A leucine on one of the target's helices gave this site its character: a greasy patch that drew more of the binder's side chains than any other target residue. The target was a plasmid stabilization system protein from Bacteria, and the binder was a nanobody. When this document speaks of an effect on binding, it reports a computational prediction; the structures were modelled too, and nothing was measured.

Target sequence: MYNLIIRPRAEKHFAKLPQKLQERVLKGLRKLESDPFQAGLDIKKLAGTQRSYRLRISEIRVIYQLDTNSHQVSVEDIDFRRTTTY

Starting binder, the first template: QVQLQESGGGLVQPGGSLRLSCAASGRTSDVFGNSWFRQAPGKEREFVAVAFWSYGLIFYADSVQGRFTVSRDDAKNTVYLQMNSLKPEDTAVYYCAINLRGGGDGNYYYWGQGTQVTVSS

Co-folded model of the target and the binder:
């Protein structure tokens, strides 16, 4: 089981989501907390990074860093997929 | 309609502890999330913690992770913020807030009046 940390940027964006999407994101984050390696999660490792990943939930993208040594997931951003982020 | 009242603030030395309470009255059966925010003089209000009890998730800001703990007592309709290892930078007015299920836009927060926490050496 991992500890979830939400960075200020991610919390700010999450708070602006419609509650229906917030609920879907919360379900996905619950799964990351339980096991970030479990099957059925739409996860991609971000190229050019050591520990950054993207979890997709509907039209929402969750960017996080995973630290397996400290059992920590740091959620860096939560935003809509409409805008390409590099 | 929900009314919130914070209590438990005060003056404390660095390294000390305080427990804030947020008592809710009115319609509380449909709570989506319970939040704590703080605002220091001259700064914007910042996120401290949020609990989504139905999902079993509690999130903390980086600056308080491992030092602050959110809990609740359903029988008293009260949410707590246990603050340990307090630092001068924790000095602020602390606000509790809730939003109810079915809020639609996600911006319908009910806010308390705030309680002052001062950490000084």
């Amino acid at each position: 089981m991992y500890n979830l940390i939400i960075r200020p940027r991610a919390e700010k964006h999450f708070a602006k989501l419609p509650q229906k999407l917030q609920e879907r994101v919360l379900k996905g984050l619950r799964k990351l907390e339980s096991d970030p390696f479990q099957a059925g999660l739409d996860i991609k490792k971000l190229a050019g990074t050591q520990r950054s990943y993207r979890l997709r939930i509907s039209e929402i993208r969750v960017i996080y860093q995973l630290d397996t040594n400290s059992h920590q997931v740091s959620v860096e951003d939560i935003d809509f997929r409409r805008t390409t982020t590099y | 309609q929900v009314q919130l009242q914070e209590s438990g603030g005060g003056l404390v030395q660095p390294g000390g502890s305080l427990r804030l309470s947020c008592a809710a009255s009115g319609r509380t059966s449909d709570v989506f999330g319970n939040s704590w925010f703080r605002q220091a003089p001259g700064k914007e209000r910042e996120f401290v913690a949020v609990a989504f009890w139905s999902y079993g998730l509690i999130f903390y800001a980086d600056s308080v992770q491992g030092r602050f703990t959110v809990s609740r007592d359903d029988a008293k309709n009260t949410v707590y913020l246990q603050m340990n290892s307090l630092k001068p930078e924790d000095t602020a007015v602390y606000y509790c807030a809730i939003n109810l299920r079915g809020g639609g836009d996600g911006n319908y927060y009910y806010w308390g009046q705030g309680t002052q926490v001062t950490v000084s050496s």

Both chains are numbered sequentially, so binder numbers do not follow an antibody scheme. The leucine was the target's L26. In the starting design it met F32 from CDR1, F52, Y55, L57 and F59 from CDR2. Around it lay polar and charged target residues, including Q19, Q22, E23 and R30. CDR3 reached Q19 through the backbones of L100 and G102, while its R101 formed a salt bridge with E23.

### Variant 1: F32Q + L100A + N107R

In the template, F32 in CDR1 packed against the target's Q19, Q22, E23 and L26. In CDR3, the backbone of L100 hydrogen-bonded to Q19, and N107 lightly grazed A15. In terms of binding, the triple mutant was predicted to be a large step backward from the template, which stayed in place. The model found no reliable placement for this binder, so its new contacts could not be read. Replacing the aromatic F32 with polar glutamine probably suited L26 poorly, but the three mutations were not separated.

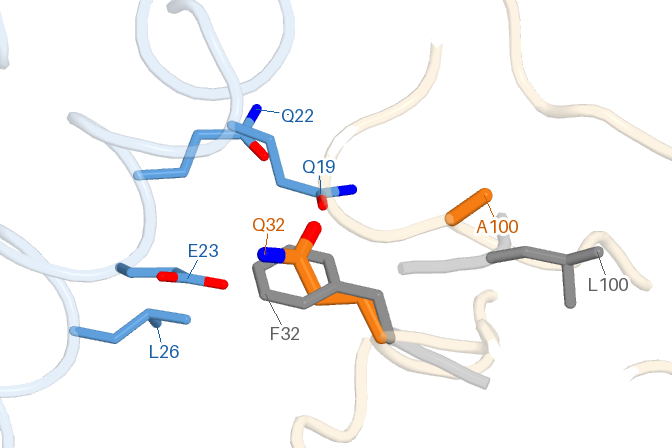
F32Q and L100A near the target's Q19, Q22, E23 and L26, with the old side chains in gray, the new ones in orange and the target's residues in blue. Here and below, any dashes link polar atoms that lie close in one sampled model; the description keeps to bonds found in a majority of the models.

### Variant 2: V31T + F52Y

V31 in CDR1 had no lasting contact with the target. F52 in CDR2 packed against the target's F14 and L26. The predicted binding verdict for V31T + F52Y in the binder: improved, and the pair entered the template. Y52 kept both of its predecessor's contacts, and T31 still touched nothing. Tyrosine keeps the aromatic ring and adds a polar hydroxyl, which was evidently compatible with this spot, but the contacts did not explain the gain or show which mutation supplied it.

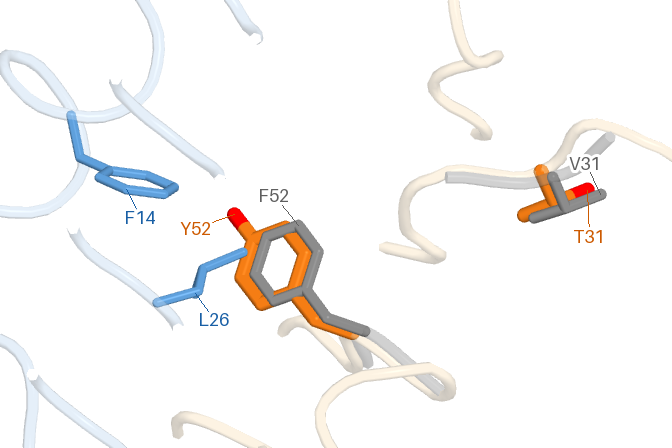
F52Y and V31T, with the target's F14 and L26.

### Variant 3: N99R

N99 in CDR3 made only glancing contact with the target's Q19 and Q22. The change put a long, positively charged side chain in its place. As for the N99R variant, it was predicted to bind the target worse, and the template was kept. The R99 side chain gained hydrogen bonds to the backbone of A15 and to Q22. New polar contacts did not rescue the prediction, and the contacts alone do not say why.

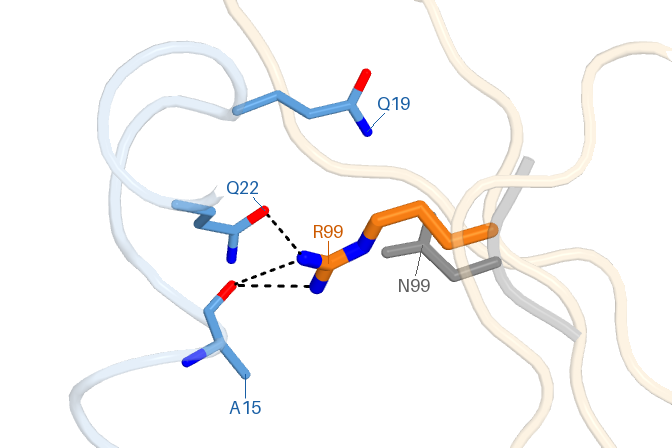
N99R, with the target's A15, Q19 and Q22.

### Variant 4: N99R + G102P + Y109D

The same arginine returned with two other CDR3 mutations. In the template, N99 grazed Q19 and Q22, the backbone of G102 hydrogen-bonded to Q19, and Y109 brushed A15. Carrying N99R + G102P + Y109D, the binder was predicted to attach to the target more firmly, and it became the template.

The whole pose shifted. R99 now packed against A15 and P102 against Q19, while D109 had no lasting contact. F32 gave up Q19, Q22 and E23. In exchange, F47 reached P8, L57 reached E33, and the backbones of Y60 and the target's L4 paired. These new contacts may account for the gain, but it belonged to the set; N99R alone had not produced it.

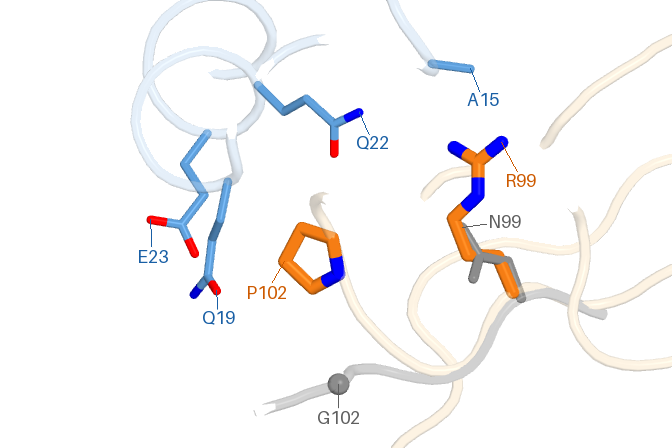
G102P and N99R, with the target's A15, Q19, Q22 and E23.

### Variant 5: P102T + G106T

P102 packed against the target's Q19, and the backbone of G106 paired with that of A15. Both CDR3 residues became threonine. The P102T + G106T mutant looked like a large step backward in predicted binding, and the template was unchanged. T102 kept only a backbone hydrogen bond to Q19, and T106 merely grazed that residue, losing the pairing with A15. F47 also lost P8, and Y60 lost L4, although F32 regained Q22 and E23. The lost backbone pairings probably mattered, but the two mutations were not separated.

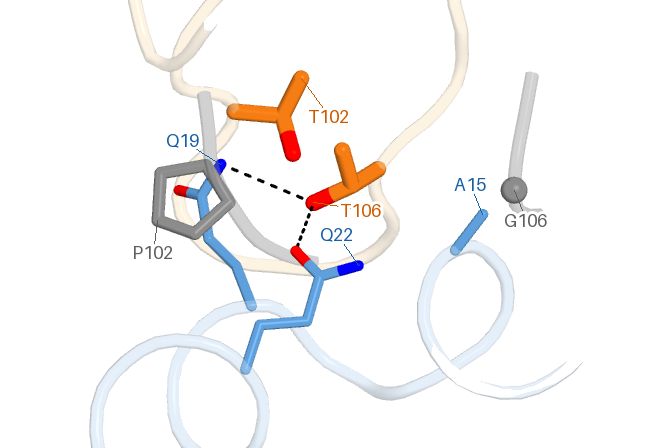
P102T and G106T, with the target's A15, Q19 and Q22.

### Variant 6: L57M + G104F

L57 in CDR2 packed against the target's L4, L26, L29, R30 and E33. G104 in CDR3 lightly touched A15 and K16. In terms of binding, L57M + G104F was predicted to be a large step backward from the template, which stayed. M57 held L29, R30 and E33 but lost L4 and L26, while F104 only skimmed L17 and P18. Backbone pairings at Y60 and G106 also disappeared. The flexible methionine may have filled the leucine patch less well, though the bulky F104 could equally have been at fault.

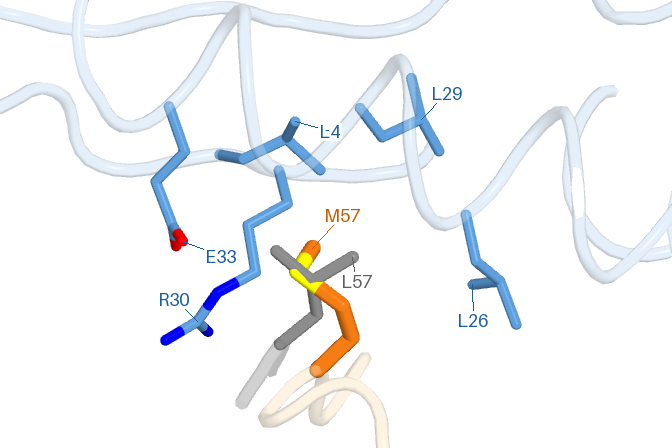
L57M, with the target's L4, L26, L29, R30 and E33.

### Variant 7: G33S

G33 in CDR1 had no lasting contact with the target, and serine added a small polar side chain. The predicted binding verdict for G33S in the binder: improved, and serine joined the template. S33 did not touch the target either. Any benefit was therefore probably indirect, perhaps through the loop itself, but the contacts do not establish this.

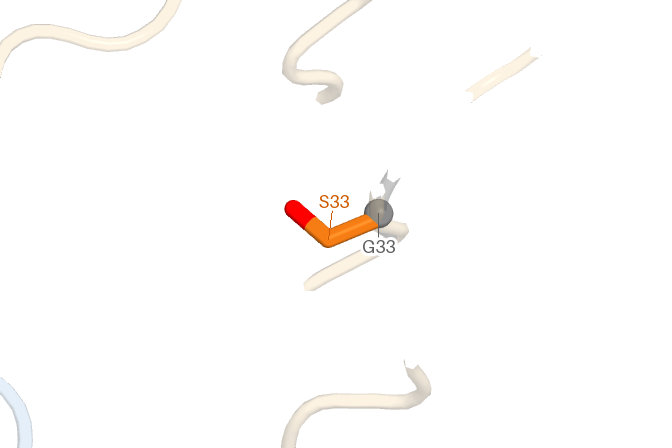
G33S in CDR1, with no target residue close enough to be drawn.

### Variant 8: N34T

N34, the next residue in CDR1, also had no lasting contact with the target. The N34T variant was predicted to bind the target better, and threonine was carried forward. T34 made no lasting contact of its own, so the interface again offered no direct explanation.

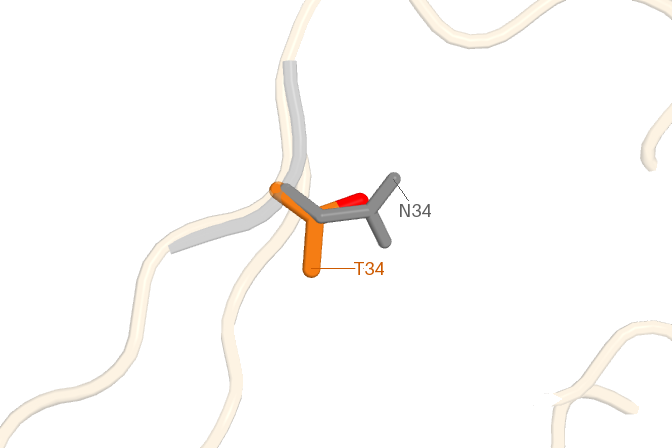
N34T in CDR1, with no target residue close enough to be drawn.

### Variant 9: Y52N

Y52 in CDR2 packed against the target's F14 and L26. Asparagine took away the aromatic ring. Carrying Y52N, the binder was predicted to attach to the target much less firmly, and the template kept its tyrosine. No dependable pose emerged, so the new contacts are unknown. With only one mutation, the loss could be assigned to this position: small, polar asparagine was probably a poor partner for F14 and L26.

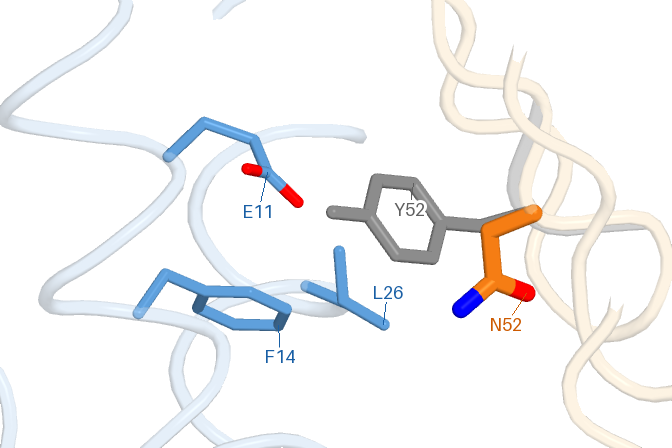
Y52N, with the target's E11, F14 and L26.

### Variant 10: F59I + D105W

F59 in CDR2 packed against the target's L4, I6 and L29. D105 in CDR3 lightly touched A15 and K16. The F59I + D105W mutant looked like a step backward in predicted binding, and the template held. I59 kept L4 and I6 and added I5, but lost L29. W105 still only grazed A15 and K16. Isoleucine is hydrophobic but lacks the aromatic ring, which may have mattered; the pairing with D105W leaves that uncertain.

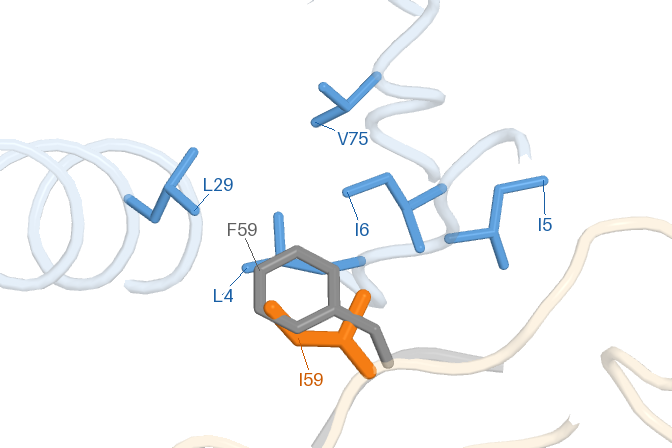
F59I, with the target's L4, I5, I6, L29 and V75.

### Variant 11: S29F + P102R + Y108Q

S29 in CDR1 had no lasting contact with the target. In CDR3, P102 packed against Q19 and Y108 brushed E11. In terms of binding, the triple mutant was predicted to be a large step backward from the template, which was retained. The pose shifted: R102 only grazed Q19, while F29 and Q108 had no lasting contact. F47 lost P8, L57 lost E33, and Y60 lost its pairing with L4. Exchanging compact proline for long, charged arginine may have favored the shift, but this variant could not isolate it.

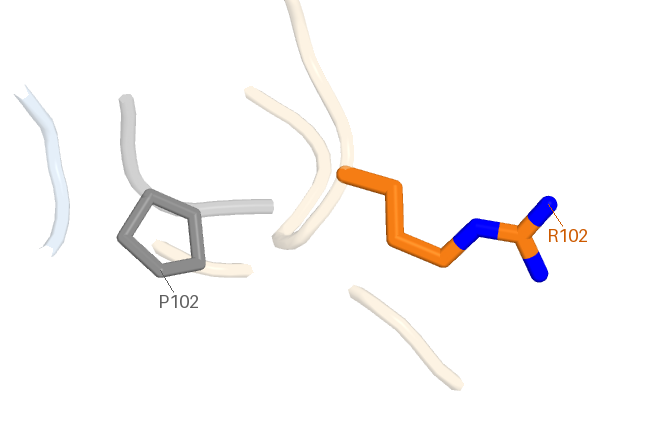
P102R in CDR3, with no target residue close enough to be drawn.

### Variant 12: N107G

N107 in CDR3 had no lasting contact with the target in the current template. Glycine removed its side chain. The predicted binding verdict for N107G in the binder: steady, with the template left as it was. G107 made no lasting contact either, consistent with a side chain that contributed little here.

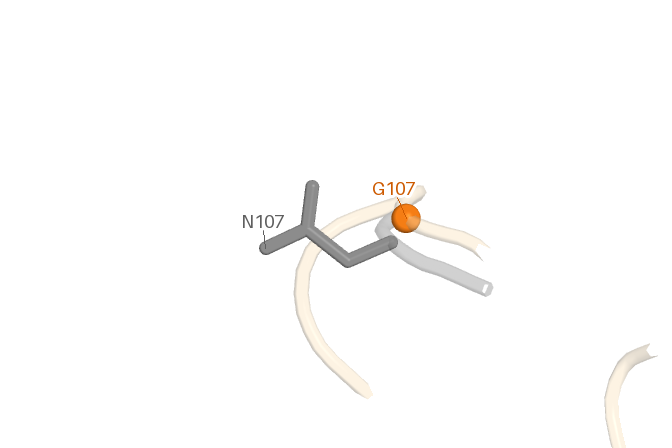
N107G in CDR3, with no target residue close enough to be drawn.

### Variant 13: P102R

This time P102, which packed against the target's Q19, was changed alone. The P102R variant was predicted to bind the target much worse, and proline stayed in the template. R102 kept a backbone hydrogen bond to Q19, and F32 regained Q19, Q22 and E23. However, F47 lost P8, L57 lost E33, and Y60 lost L4. Those were the contacts gained when P102 first entered, so proline probably helped favor that arrangement.

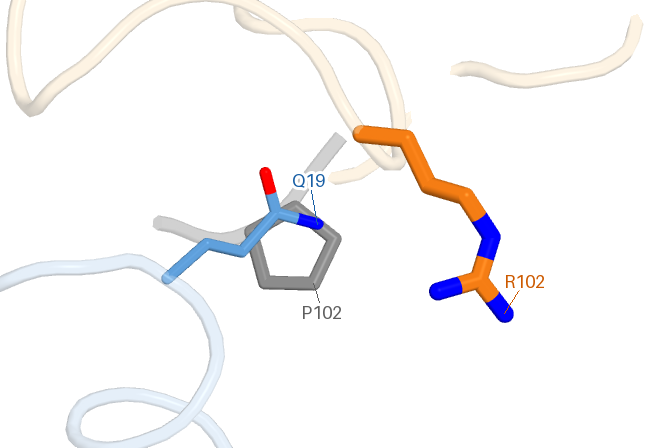
P102R, with the target's Q19.

### Variant 14: F32Y + F59Q + D105E

F32 packed against the target's L26, and F59 against L4, I6 and L29. D105 grazed A15 and K16. Carrying F32Y + F59Q + D105E, the binder was predicted to attach to the target much less firmly, and the template remained. No trustworthy pose was found. Polar glutamine was probably unsuited to the hydrophobic surroundings of position 59, but the separate effects of F32Y and D105E are unknown.

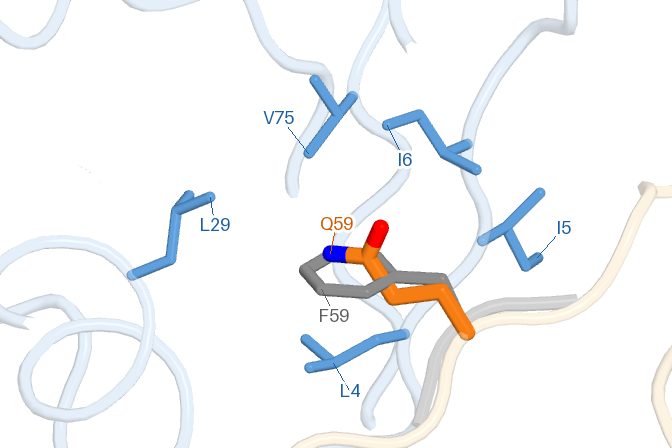
F59Q, with the target's L4, I5, I6, L29 and V75.

### Variant 15: F59Y + P102R + D105G

F59 packed against the target's L4, I6 and L29, P102 against Q19, while D105 grazed A15 and K16. The F59Y + P102R + D105G mutant looked like a large step backward in predicted binding, and the template was kept. Y59 held L4 and I6 but exchanged L29 for E33. R102 only grazed Q19, and G105 skimmed K16 and L17. R101 regained its salt bridge with E23, yet L57 lost L29 and E33. P102R had already been harmful alone, so the result says little about F59Y.

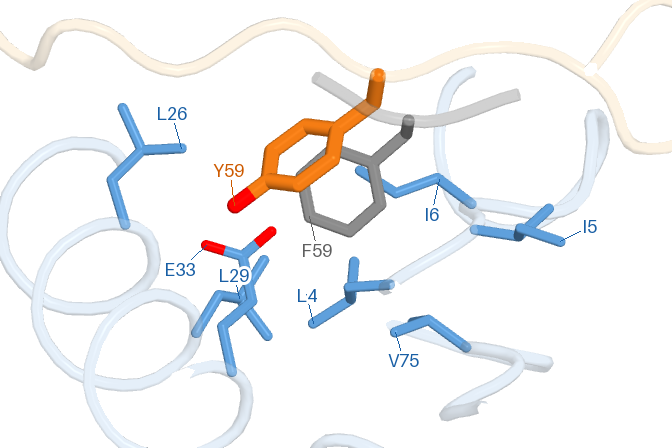
F59Y, with the target's L4, I5, I6, L26, L29, E33 and V75.

### Variant 16: G106V

The backbone of G106 in CDR3 paired with that of the target's A15. Valine introduced a branched side chain. In terms of binding, G106V was predicted to be a large step backward from the template, which kept glycine. V106 packed against K16 instead, and the pairing with A15 was lost, although G104 gained one with L17. Valine's added bulk was probably hard to accommodate at this close backbone contact.

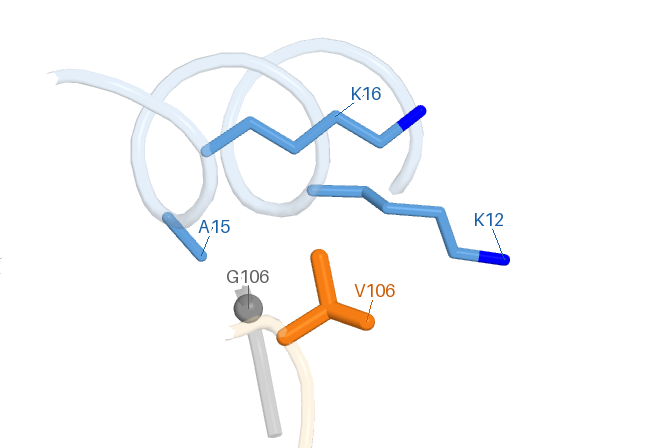
G106V, with the target's K12, A15 and K16.

### Variant 17: S54Y + G104W + Y108R

S54 in CDR2 brushed the target's R30. In CDR3, G104 grazed A15, K16 and L17, and Y108 grazed E11. The predicted binding verdict for S54Y + G104W + Y108R in the binder: much worse, so the template stood. None of the new side chains made lasting contact. F47 lost P8, L57 lost E33, and Y60 lost L4, while D62 gained a salt bridge with R7. Bulky W104 may have disturbed CDR3, but the mutations were not separated.

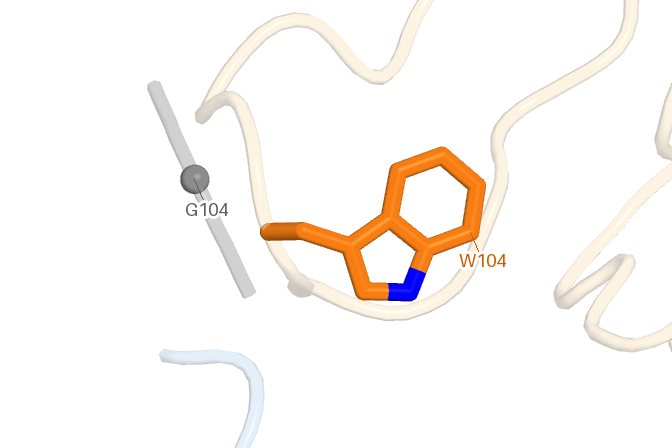
G104W in CDR3, with no target residue close enough to be drawn.

### The best design

The overall best was the template formed when N34T was added. It carried V31T, G33S, N34T, F52Y, N99R, G102P and Y109D, and was predicted to bind far better than the starting design.

Final binder: QVQLQESGGGLVQPGGSLRLSCAASGRTSDTFSTSWFRQAPGKEREFVAVAYWSYGLIFYADSVQGRFTVSRDDAKNTVYLQMNSLKPEDTAVYYCAIRLRPGGDGNYDYWGQGTQVTVSS

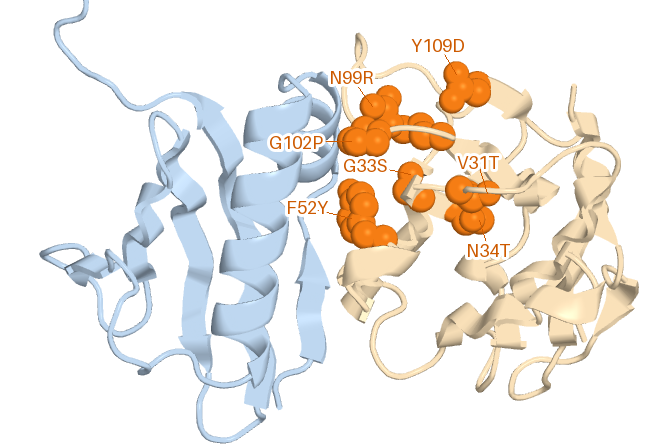
The whole final complex, with the target in pale blue, the binder in pale orange and the side chains that differ from the start shown as orange spheres.

### What this target wants from a binder

The predictions favored a hydrophobic CDR2 surface against the target's leucine-rich patch. Position 52 needed an aromatic side chain: tyrosine served well, and asparagine alone was very costly. Leucine at 57 and phenylalanine at 59 remained the best choices tried, though every replacement there came with other mutations. The same caution applies to F32, which met L26.

In CDR3, the predictions favored proline at 102, beside Q19; arginine alone was strongly unfavorable. They also favored glycine at 106, where the backbone paired with A15 and valine alone was costly. Arginine at 99 was unfavorable by itself but acceptable alongside G102P and Y109D, so it should be judged in context. Bulky aromatics at 104 appeared only in losing combinations, which advises caution rather than proving harm.

Not every useful position touched the target. S33 and T34 each improved the prediction without lasting contact, while N107 could become glycine with little effect. The predictions therefore favor protecting the hydrophobic CDR2 contacts and the CDR3 backbone pairing, avoiding polar replacements at 52 and arginine at 102, and testing mutations singly wherever combinations left the cause unclear.